# Reading a nanobody interface, one swap at a time

A phenylalanine, flanked by a proline and a valine, marked a greasy loop on 2-C-methyl-D-erythritol 2,4-cyclodiphosphate synthase from *Pelotomaculum thermopropionicum*. This loop and a nearby helix formed most of the site for a nanobody. None of these binders was made or assayed, so every structure and outcome here is a prediction.

Target sequence: MRVGFGYDVHKLVEGRPLVLGGVSIPFVKGLLGHSDADVLAHAVMDALLGAAGAGDIGRHFPDNDGRYKGISSMKLLARVGDILSRQGLAVVNIDSVVVAQGPKLSPFIEEMQKRMAGALQIQPSQVSVKATTTEGLGFAGKGEGIAAYAVALVHKTGQAAT

Starting nanobody: QVQLVESGGGSVQAGGSLRLSCAASGSVSKINIAGWYRQAPGKQRELVAAIFTDGWTDYADFVKGRFTISRDNAKNTVYLQMNSLKPEDTAVYYCKAWISVDGSETSYESYWGQGTQVTVSS

Predicted starting complex, target first:
Amino acid sequence: MRVGFGYDVHKLVEGRPLVLGGVSIPFVKGLLGHSDADVLAHAVMDALLGAAGAGDIGRHFPDNDGRYKGISSMKLLARVGDILSRQGLAVVNIDSVVVAQGPKLSPFIEEMQKRMAGALQIQPSQVSVKATTTEGLGFAGKGEGIAAYAVALVHKTGQAAT
Amino acid sequence: QVQLVESGGGSVQAGGSLRLSCAASGSVSKINIAGWYRQAPGKQRELVAAIFTDGWTDYADFVKGRFTISRDNAKNTVYLQMNSLKPEDTAVYYCKAWISVDGSETSYESYWGQGTQVTVSS
């Protein structure tokens, strides 16, 4: 059993779409970044890569690489799944939290779980997404950005199950 | 199955008003979340206004209090009241709605309308 942890944060700006866990959220601000800036997917990728001992998202998908400009983070997440598979690792489960003052995210959580699980070719029950505010405190509470945290548990393929 | 049909588009002179309607038909218990989007030729579709389950609303800065989104679940209809229209508001307007599959607060299906043209002449 191997554990990984991921954290990511992106600035909220006007005129960009808001994408979280592969789901477009109806909000007038979106996250700034080179890709689709899906902060939740990025935290999950870092957790998975960390569990594999394979570094972080920036090592595998550099911001200065034009191949990744505007790319869907679900495609990047699928590539992370391939990295794990090639190392003989399988996902046990993923737990995560999105830290955002707004919009209310509860209506979209199930679809986020389905989309991320689909990209990794695992069951939706293996992916948990939660949302919370900071009670108006700090950058998240002031609507300046959104943060995400993720923890991933993986195991070696073909290892005796307990 | 659910269909969304937009209506109320058309041509208007600058400073005029239009009211867009988006009616949901089929197996609809209620419209939980809805948004109005617009797409001008050669541009990406952009959010204009959204209304959430609890009545919370969000508006793009370019509307600056000129537009009002509302919802009438008795009629399964979402509205966009557009006042003080400008030539820059010329676009195809699309409605998107998130509708509960089984009355669940956490399991929604989303649907797009086919769009309605709004043309504002100077």

Numbering runs sequentially along each chain, not by an antibody scheme. Swaps always refer to the binder, and the baseline is the best design up to that point.

At the start, the binder's Leu47, Trp56 and Asp58 lay against the target's Pro26–Phe27–Val28 loop. Binder Ile33 and Tyr108 met the helix around target Pro107, while binder Phe52 and Trp98 touched target Phe108. Binder Asp54 formed a salt bridge with target Lys104.

## Design 1

Trp56→Asp replaced a CDR2 ring lying on target Phe27, and Tyr108→Leu replaced a CDR3 ring on target Pro107. The pair was predicted to stabilize the complex and became the baseline.

Asp56 found no lasting partner, Leu108 only grazed Pro107, and binder Phe52 left target Phe108. These lost contacts did not explain the gain.

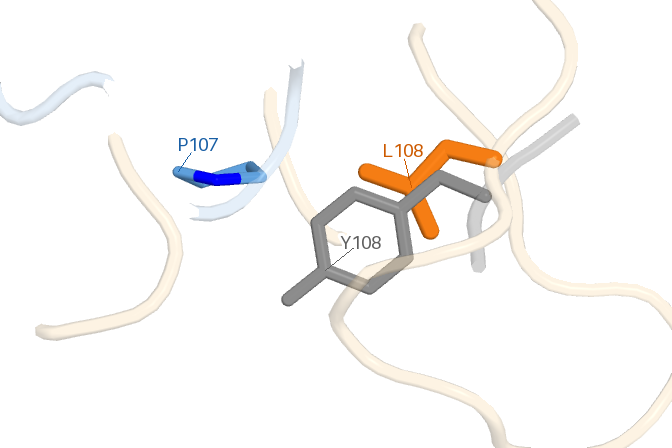
Tyr108→Leu beside target Pro107, with the old side chain gray, the new one orange and the target blue. The close-ups each come from a single predicted structure, whose polar contacts are dashed; the description keeps to bonds found in a majority of the models.

## Design 2

Asp58→Asn altered a CDR2 residue resting on target Val28, while Leu108→Ile altered the light contact with target Pro107. The calculation strongly disfavored the result.

No reliable binding arrangement emerged. Both swaps roughly preserved size, so the lost charge or the shifted branch point may have mattered.

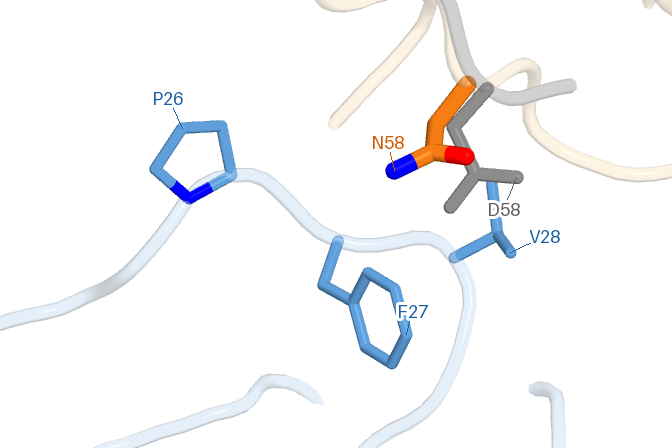
Asp58→Asn near target Pro26, Phe27 and Val28.

## Design 3

This design combined Tyr59→Trp, Lys96→Pro, Trp98→Tyr and Leu108→Asn. In CDR3, Trp98 had bridged target Pro26 and Phe108, while Tyr59, Lys96 and Leu108 had brushed target Val28, Ser24 and Pro107, respectively. The combination was computed to be highly unfavorable.

The binder could not be placed with confidence. A smaller bridging ring or a proline at the base of CDR3 could each have been responsible.

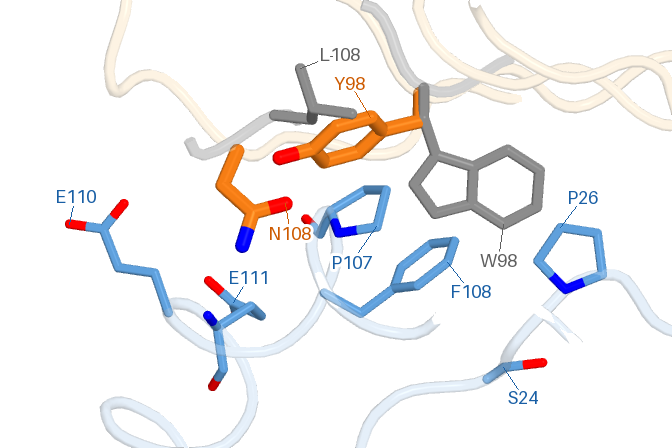
Trp98→Tyr and Leu108→Asn near target Pro26, Pro107 and Phe108.

## Design 4

Asp56→Gly removed a side chain with no regular partner, and Leu108→Tyr restored the original ring where leucine had skimmed target Pro107. Together they were predicted to destabilize the complex severely.

The modelled orientation became uncertain. Glycine may have loosened CDR2, but its effect could not be separated from the tyrosine's.

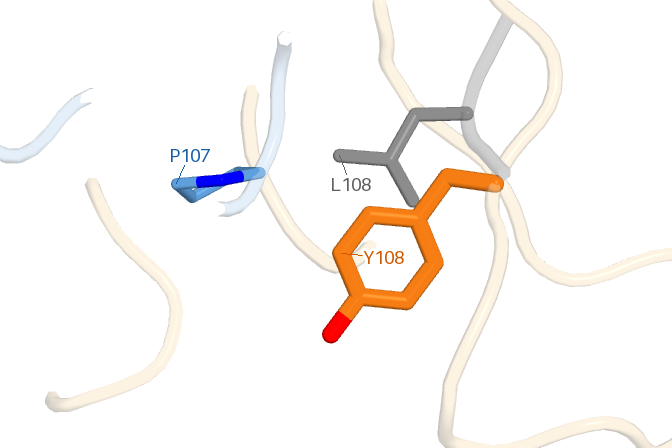
Leu108→Tyr beside target Pro107.

## Design 5

The swaps were Ile33→Ser, Asp58→Phe, Trp98→Ile and Thr106→His. Ile33 in CDR1 had covered target Pro107 and Phe108, Asp58 had met target Val28, and Trp98 had spanned target Pro26 and Phe108. Thr106 had skimmed the helix. This set was heavily disfavored by the calculation.

No trustworthy complex was found. Shrinking both Ile33 and Trp98 plausibly stripped nonpolar cover from target Phe108.

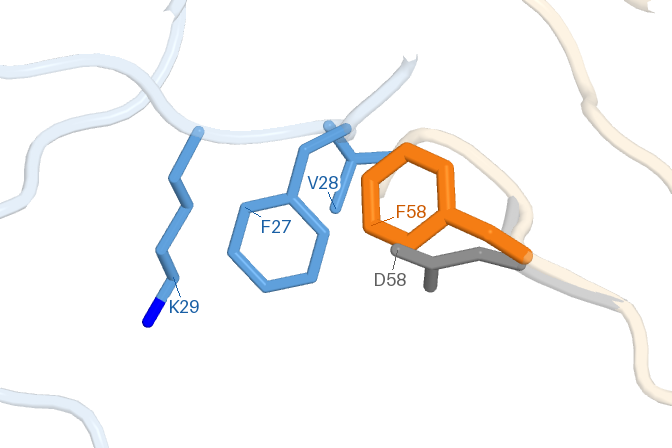
Asp58→Phe near target Phe27, Val28 and Lys29.

## Design 6

In CDR2, Phe52→Tyr added a hydroxyl to a ring lying on target Pro26 and Pro103, and Asp58→Tyr enlarged the residue on target Val28. A large stabilization was predicted, making this the baseline.

Tyr52 kept both prolines, reached target Phe108 and hydrogen-bonded to the Pro26 backbone. Tyr58 covered target Phe27 and Val28, and binder Ala50 settled against Pro26. Broader packing with a polar anchor probably helped, though neither swap was tried alone.

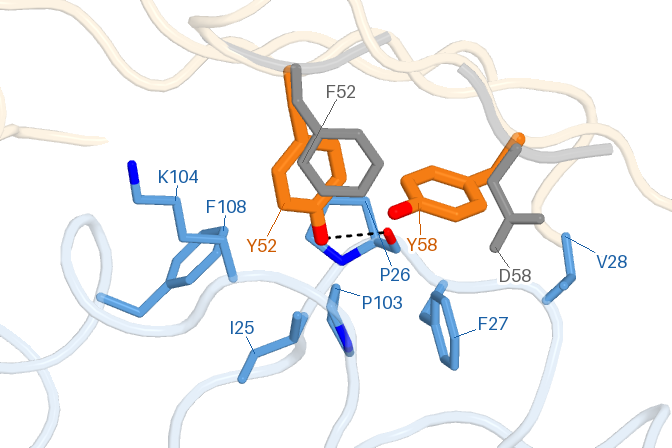
Phe52→Tyr and Asp58→Tyr among target Pro26, Phe27, Val28, Pro103 and Phe108.

## Design 7

Glu105→Tyr and Thr106→Arg changed CDR3 residues at the edge of the helix. Both had brushed target Pro107, and Thr106 had also grazed target Ser106 and Glu110. The pair was computed to be unfavorable.

Tyr105 made no persistent contact, Arg106 hardly reached Glu110, and binder Ser107 lost its hydrogen bond to that glutamate. The larger side chains may have displaced the loop without forming a useful charge pair.

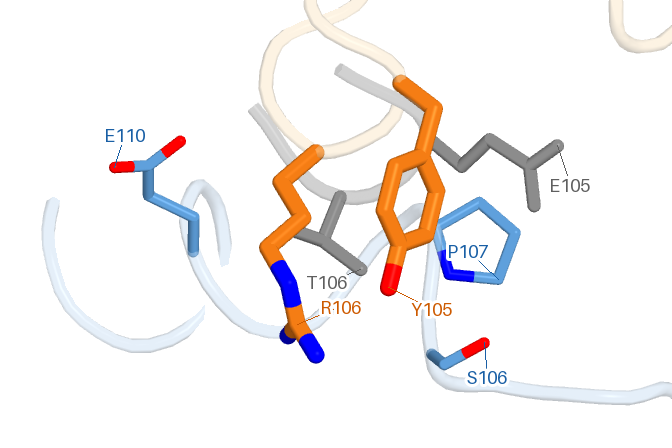
Glu105→Tyr and Thr106→Arg near target Ser106, Pro107 and Glu110.

## Design 8

Ser110→Asn lengthened a CDR3 residue that had no consistent contact with the target. The calculation disfavored it by a wide margin.

Yet Asn110 lay against target Glu111 and hydrogen-bonded to it. The contacts offered no reason for the penalty, a reminder that an added hydrogen bond need not improve a design.

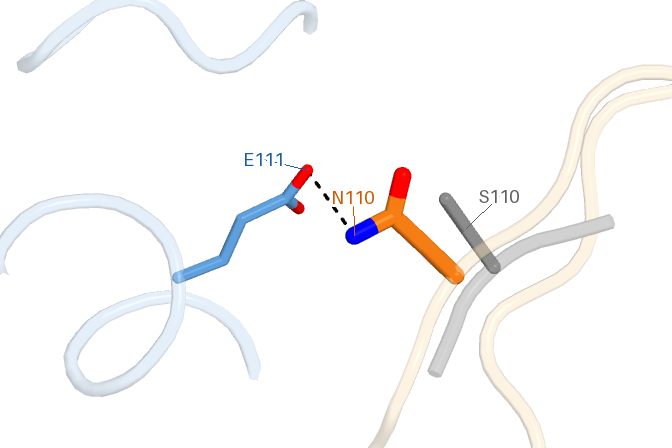
Ser110→Asn beside target Glu111.

## Design 9

Ile31→Val, Tyr58→Asp, Val101→Leu and Ser110→Asn were made together. Of the old residues, only Tyr58 had steadily touched the target, at Phe27 and Val28. The calculation favored this design, and all four swaps entered the baseline.

Asp58 kept those contacts and hydrogen-bonded to the Val28 backbone. Val31 and Leu101 stayed clear, and Asn110 just reached target Glu111. Binder Ala50 eased off target Pro26, and binder Tyr52 left target Phe108. The backbone bond may have helped, but no swap could be credited alone. The effect of Asn110 apparently depended on, or was outweighed by, its companions.

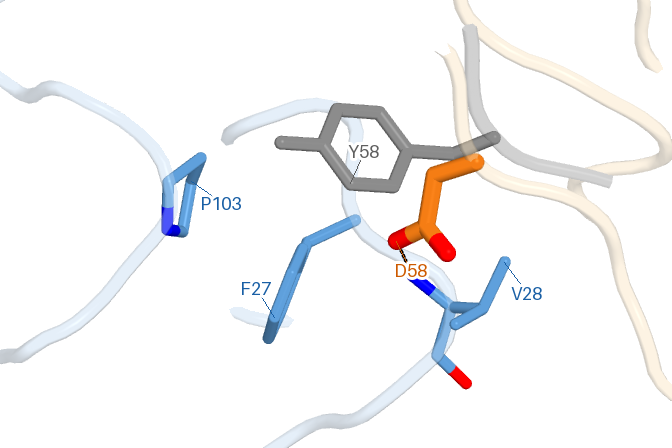
Tyr58→Asp near target Phe27, Val28 and Pro103.

## Design 10

Ala50→Pro changed a residue at the start of CDR2 that lightly touched target Pro26. It was computed to be favorable and joined the baseline.

Pro50 grazed target Pro26 and Val28, while binder Asp58 lost its backbone hydrogen bond. With so little new contact, the benefit may have come from proline restricting the binder's backbone.

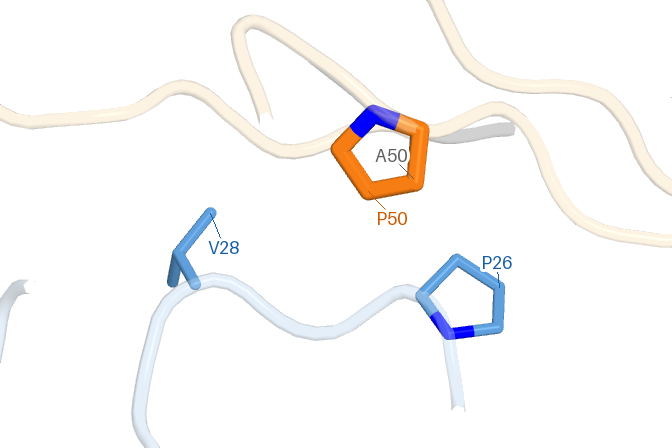
Ala50→Pro near target Pro26 and Val28.

## Design 11

Next came Pro50→Ser, Tyr52→Ile, Thr53→Lys and Leu108→Val. Pro50 had skimmed the target loop, Tyr52 had bonded to the target's Pro26 backbone and covered its Pro103, and Thr53 had lacked a partner. Leu108 by now sat firmly on target Pro107. The predicted destabilization was large.

The binder had no dependable placement. Isoleucine could not supply tyrosine's side-chain hydrogen bond, one of several possible causes.

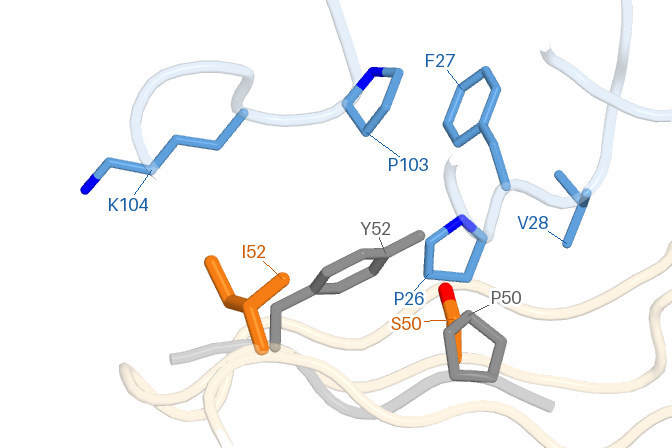
Pro50→Ser and Tyr52→Ile near target Pro26, Val28 and Pro103.

## Design 12

Tyr59→Lys replaced a slight contact with target Val28, and Ser107→Tyr replaced the CDR3 residue hydrogen-bonded to target Glu110. These swaps were computed to be very unfavorable.

Tyr107 leaned on Glu110 without the bond, and Lys59 had no steady partner. Binder Ala60 took over from binder Leu47 on Val28. Bulk was probably a poor substitute for serine's short polar link, although the shift at Val28 may also have contributed.

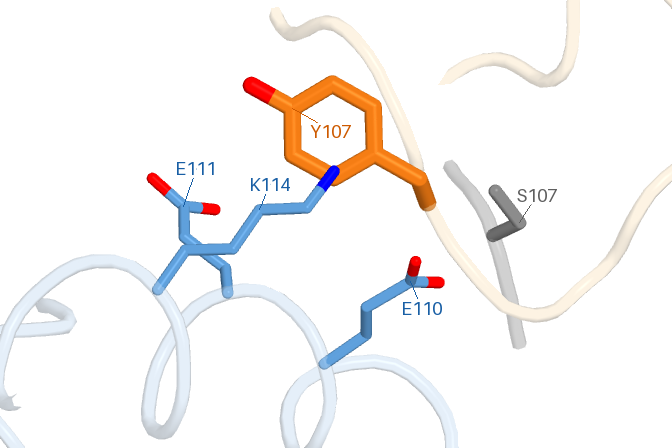
Ser107→Tyr near target Glu110, Glu111 and Lys114.

## Design 13

Leu108→Tyr was the only swap here, at the residue seated on target Pro107. It was predicted to destabilize the complex markedly.

Tyr108 still lay on Pro107, so the penalty was not a simple loss of contact. Leucine's smaller aliphatic shape probably fitted better, in agreement with designs 1 and 4.

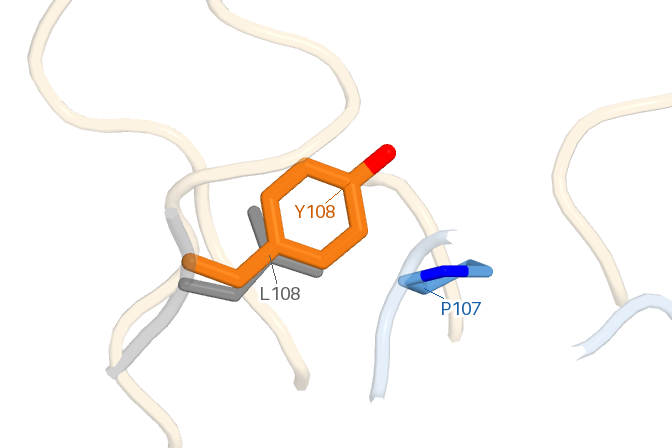
Leu108→Tyr against target Pro107.

## Design 14

Tyr52→Pro removed the side chain that covered target Pro103 and bonded to the backbone of target Pro26. The calculation disfavored the swap.

Pro52 held no lasting contact, and binder Ile33 slid from target Pro107 to Pro26. Proline presumably lacked both the reach and the hydrogen-bond donor that tyrosine had provided.

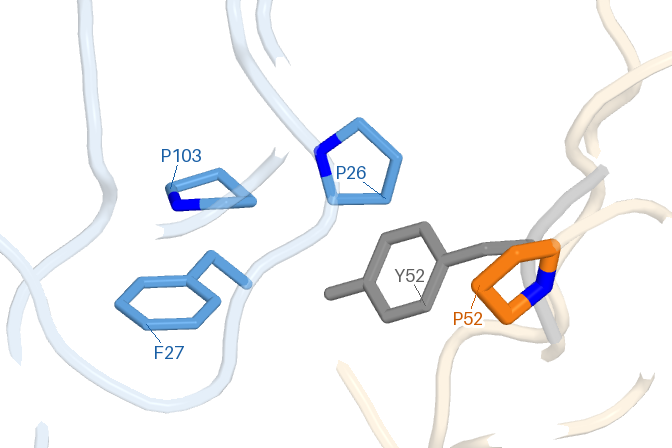
Tyr52→Pro near target Pro26, Phe27 and Pro103.

## Design 15

Asp58→Asn, this time alone, neutralized the residue against target Val28. The change was computed to be strongly unfavorable.

As in design 2, no convincing arrangement remained. Charge could not be the whole explanation, because neutral tyrosine had served here in design 6. Aspartate and tyrosine may have supported the interface in different ways that asparagine could not match.

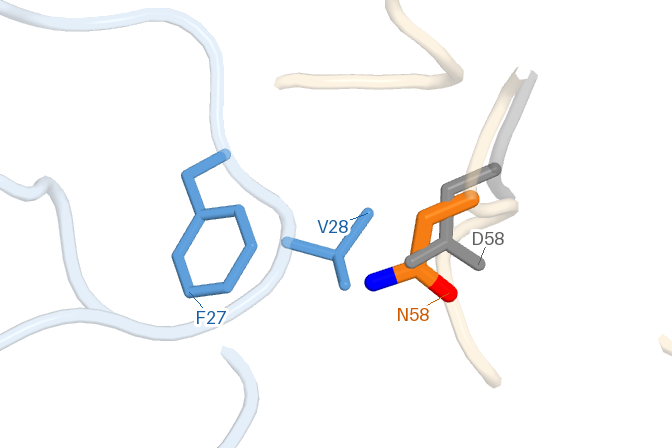
Asp58→Asn near target Phe27 and Val28.

## Design 16

Thr53→Arg changed a CDR2 residue without a steady partner, and Leu108→His changed the one on target Pro107. The two were predicted to destabilize the complex.

His108 stayed on Pro107 and Arg53 found no partner. Binder Tyr52 moved its hydrogen bond from the target's Pro26 backbone to its Lys104 backbone, gaining contact with Lys104 and Pro107. Binder Ser107 lost its bond to target Glu110. The new contacts apparently did not repay the old ones.

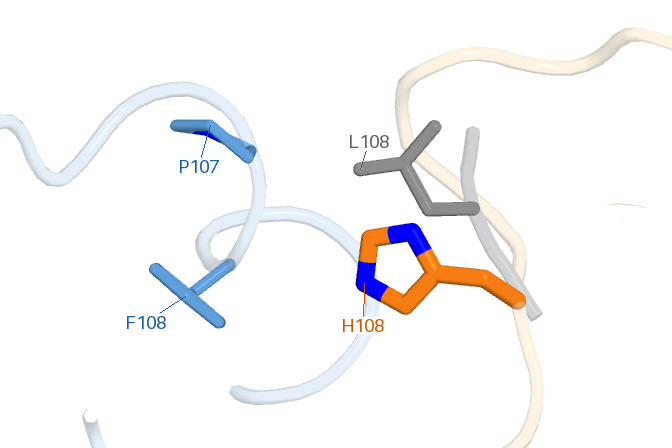
Leu108→His near target Pro107 and Phe108.

## Design 17

This design carried Tyr59→Asp, Trp98→Val, Thr106→Tyr and Asn110→Lys. Tyr59 had brushed target Val28, Trp98 had bridged target Pro26 and Phe108, Thr106 had rested on target Ser106, and Asn110 had by now formed a hydrogen bond with target Glu111. The calculation weighed heavily against it.

The complex could not be modelled confidently. Valine was likely too small to replace the bridging tryptophan, though the other swaps confounded that reading.

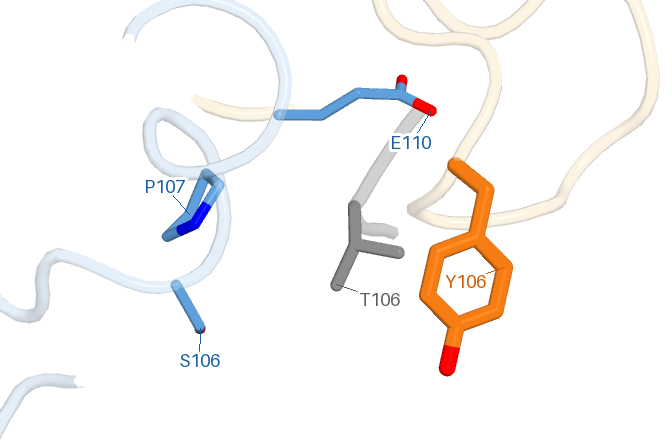
Thr106→Tyr near target Ser106, Pro107 and Glu110.

## Design 18

Ile33→Trp, Thr106→Ser, Leu108→Phe and Asn110→Tyr all faced the target helix. There Ile33 had met Pro107 and Phe108, Thr106 had met Ser106, Leu108 had met Pro107, and Asn110 had bonded to Glu111. A steep loss of stability was predicted.

No credible binding geometry was obtained. The added aromatic rings may have crowded the helix.

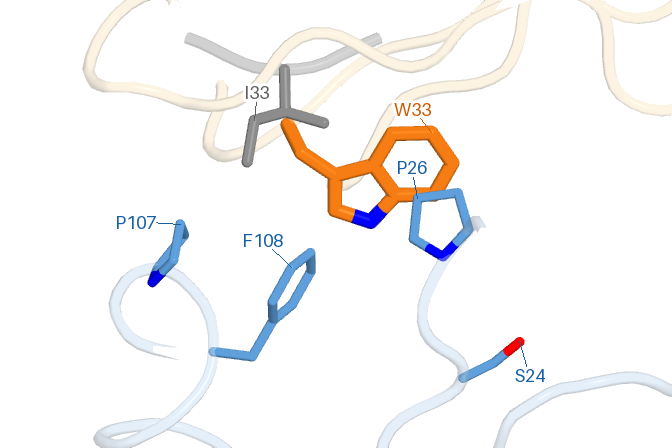
Ile33→Trp near target Pro26, Pro107 and Phe108.

## What the target wants

Design 10 was the best overall. Its interface was modelled with confidence, and the calculation strongly favored it over the start. It carried Ile31→Val, Ala50→Pro, Phe52→Tyr, Trp56→Asp, Val101→Leu, Tyr108→Leu and Ser110→Asn, with position 58 back at aspartate.

Final nanobody: QVQLVESGGGSVQAGGSLRLSCAASGSVSKVNIAGWYRQAPGKQRELVAPIYTDGDTDYADFVKGRFTISRDNAKNTVYLQMNSLKPEDTAVYYCKAWISLDGSETSLENYWGQGTQVTVSS

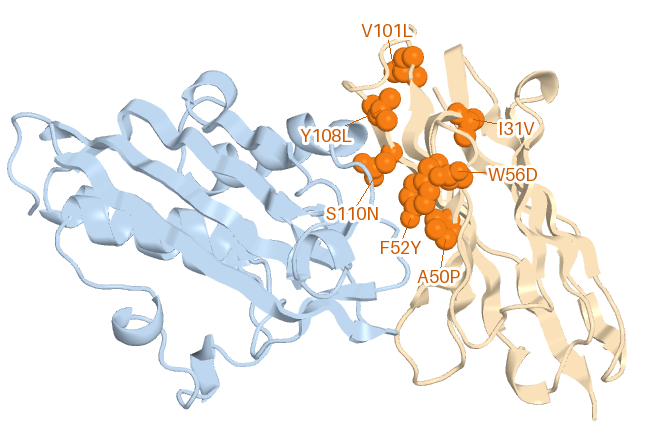
The final complex, with the target pale blue, the binder pale orange and side chains that differ from the start as orange spheres.

At the target's Pro26–Val28 loop, the predictions favored proline at binder position 50 and tyrosine at 52, which bonded to the Pro26 backbone and covered target Pro103. Position 58 accepted aspartate or tyrosine against Val28. Binder Leu47 lay along this loop but was never varied.

At the target's Pro107 and Phe108, the favored designs offered nonpolar side chains: binder Ile33, Leu108 and the bridging Trp98. Only position 108 was varied alone. Along the polar part of the helix, they kept small polar residues, with binder Thr106 on target Ser106 and binder Ser107 bonded to target Glu110. Binder Asn110 bonded to target Glu111, although it was disfavored when introduced alone.

The predictions argued against asparagine at binder position 58, proline at 52 and tyrosine at 108. Less directly, they argued against shrinking Trp98 or adding bulk at binder positions 105–107. The like charges of binder Asp61 and target Glu14 remained close together, and relieving that pairing went unexplored.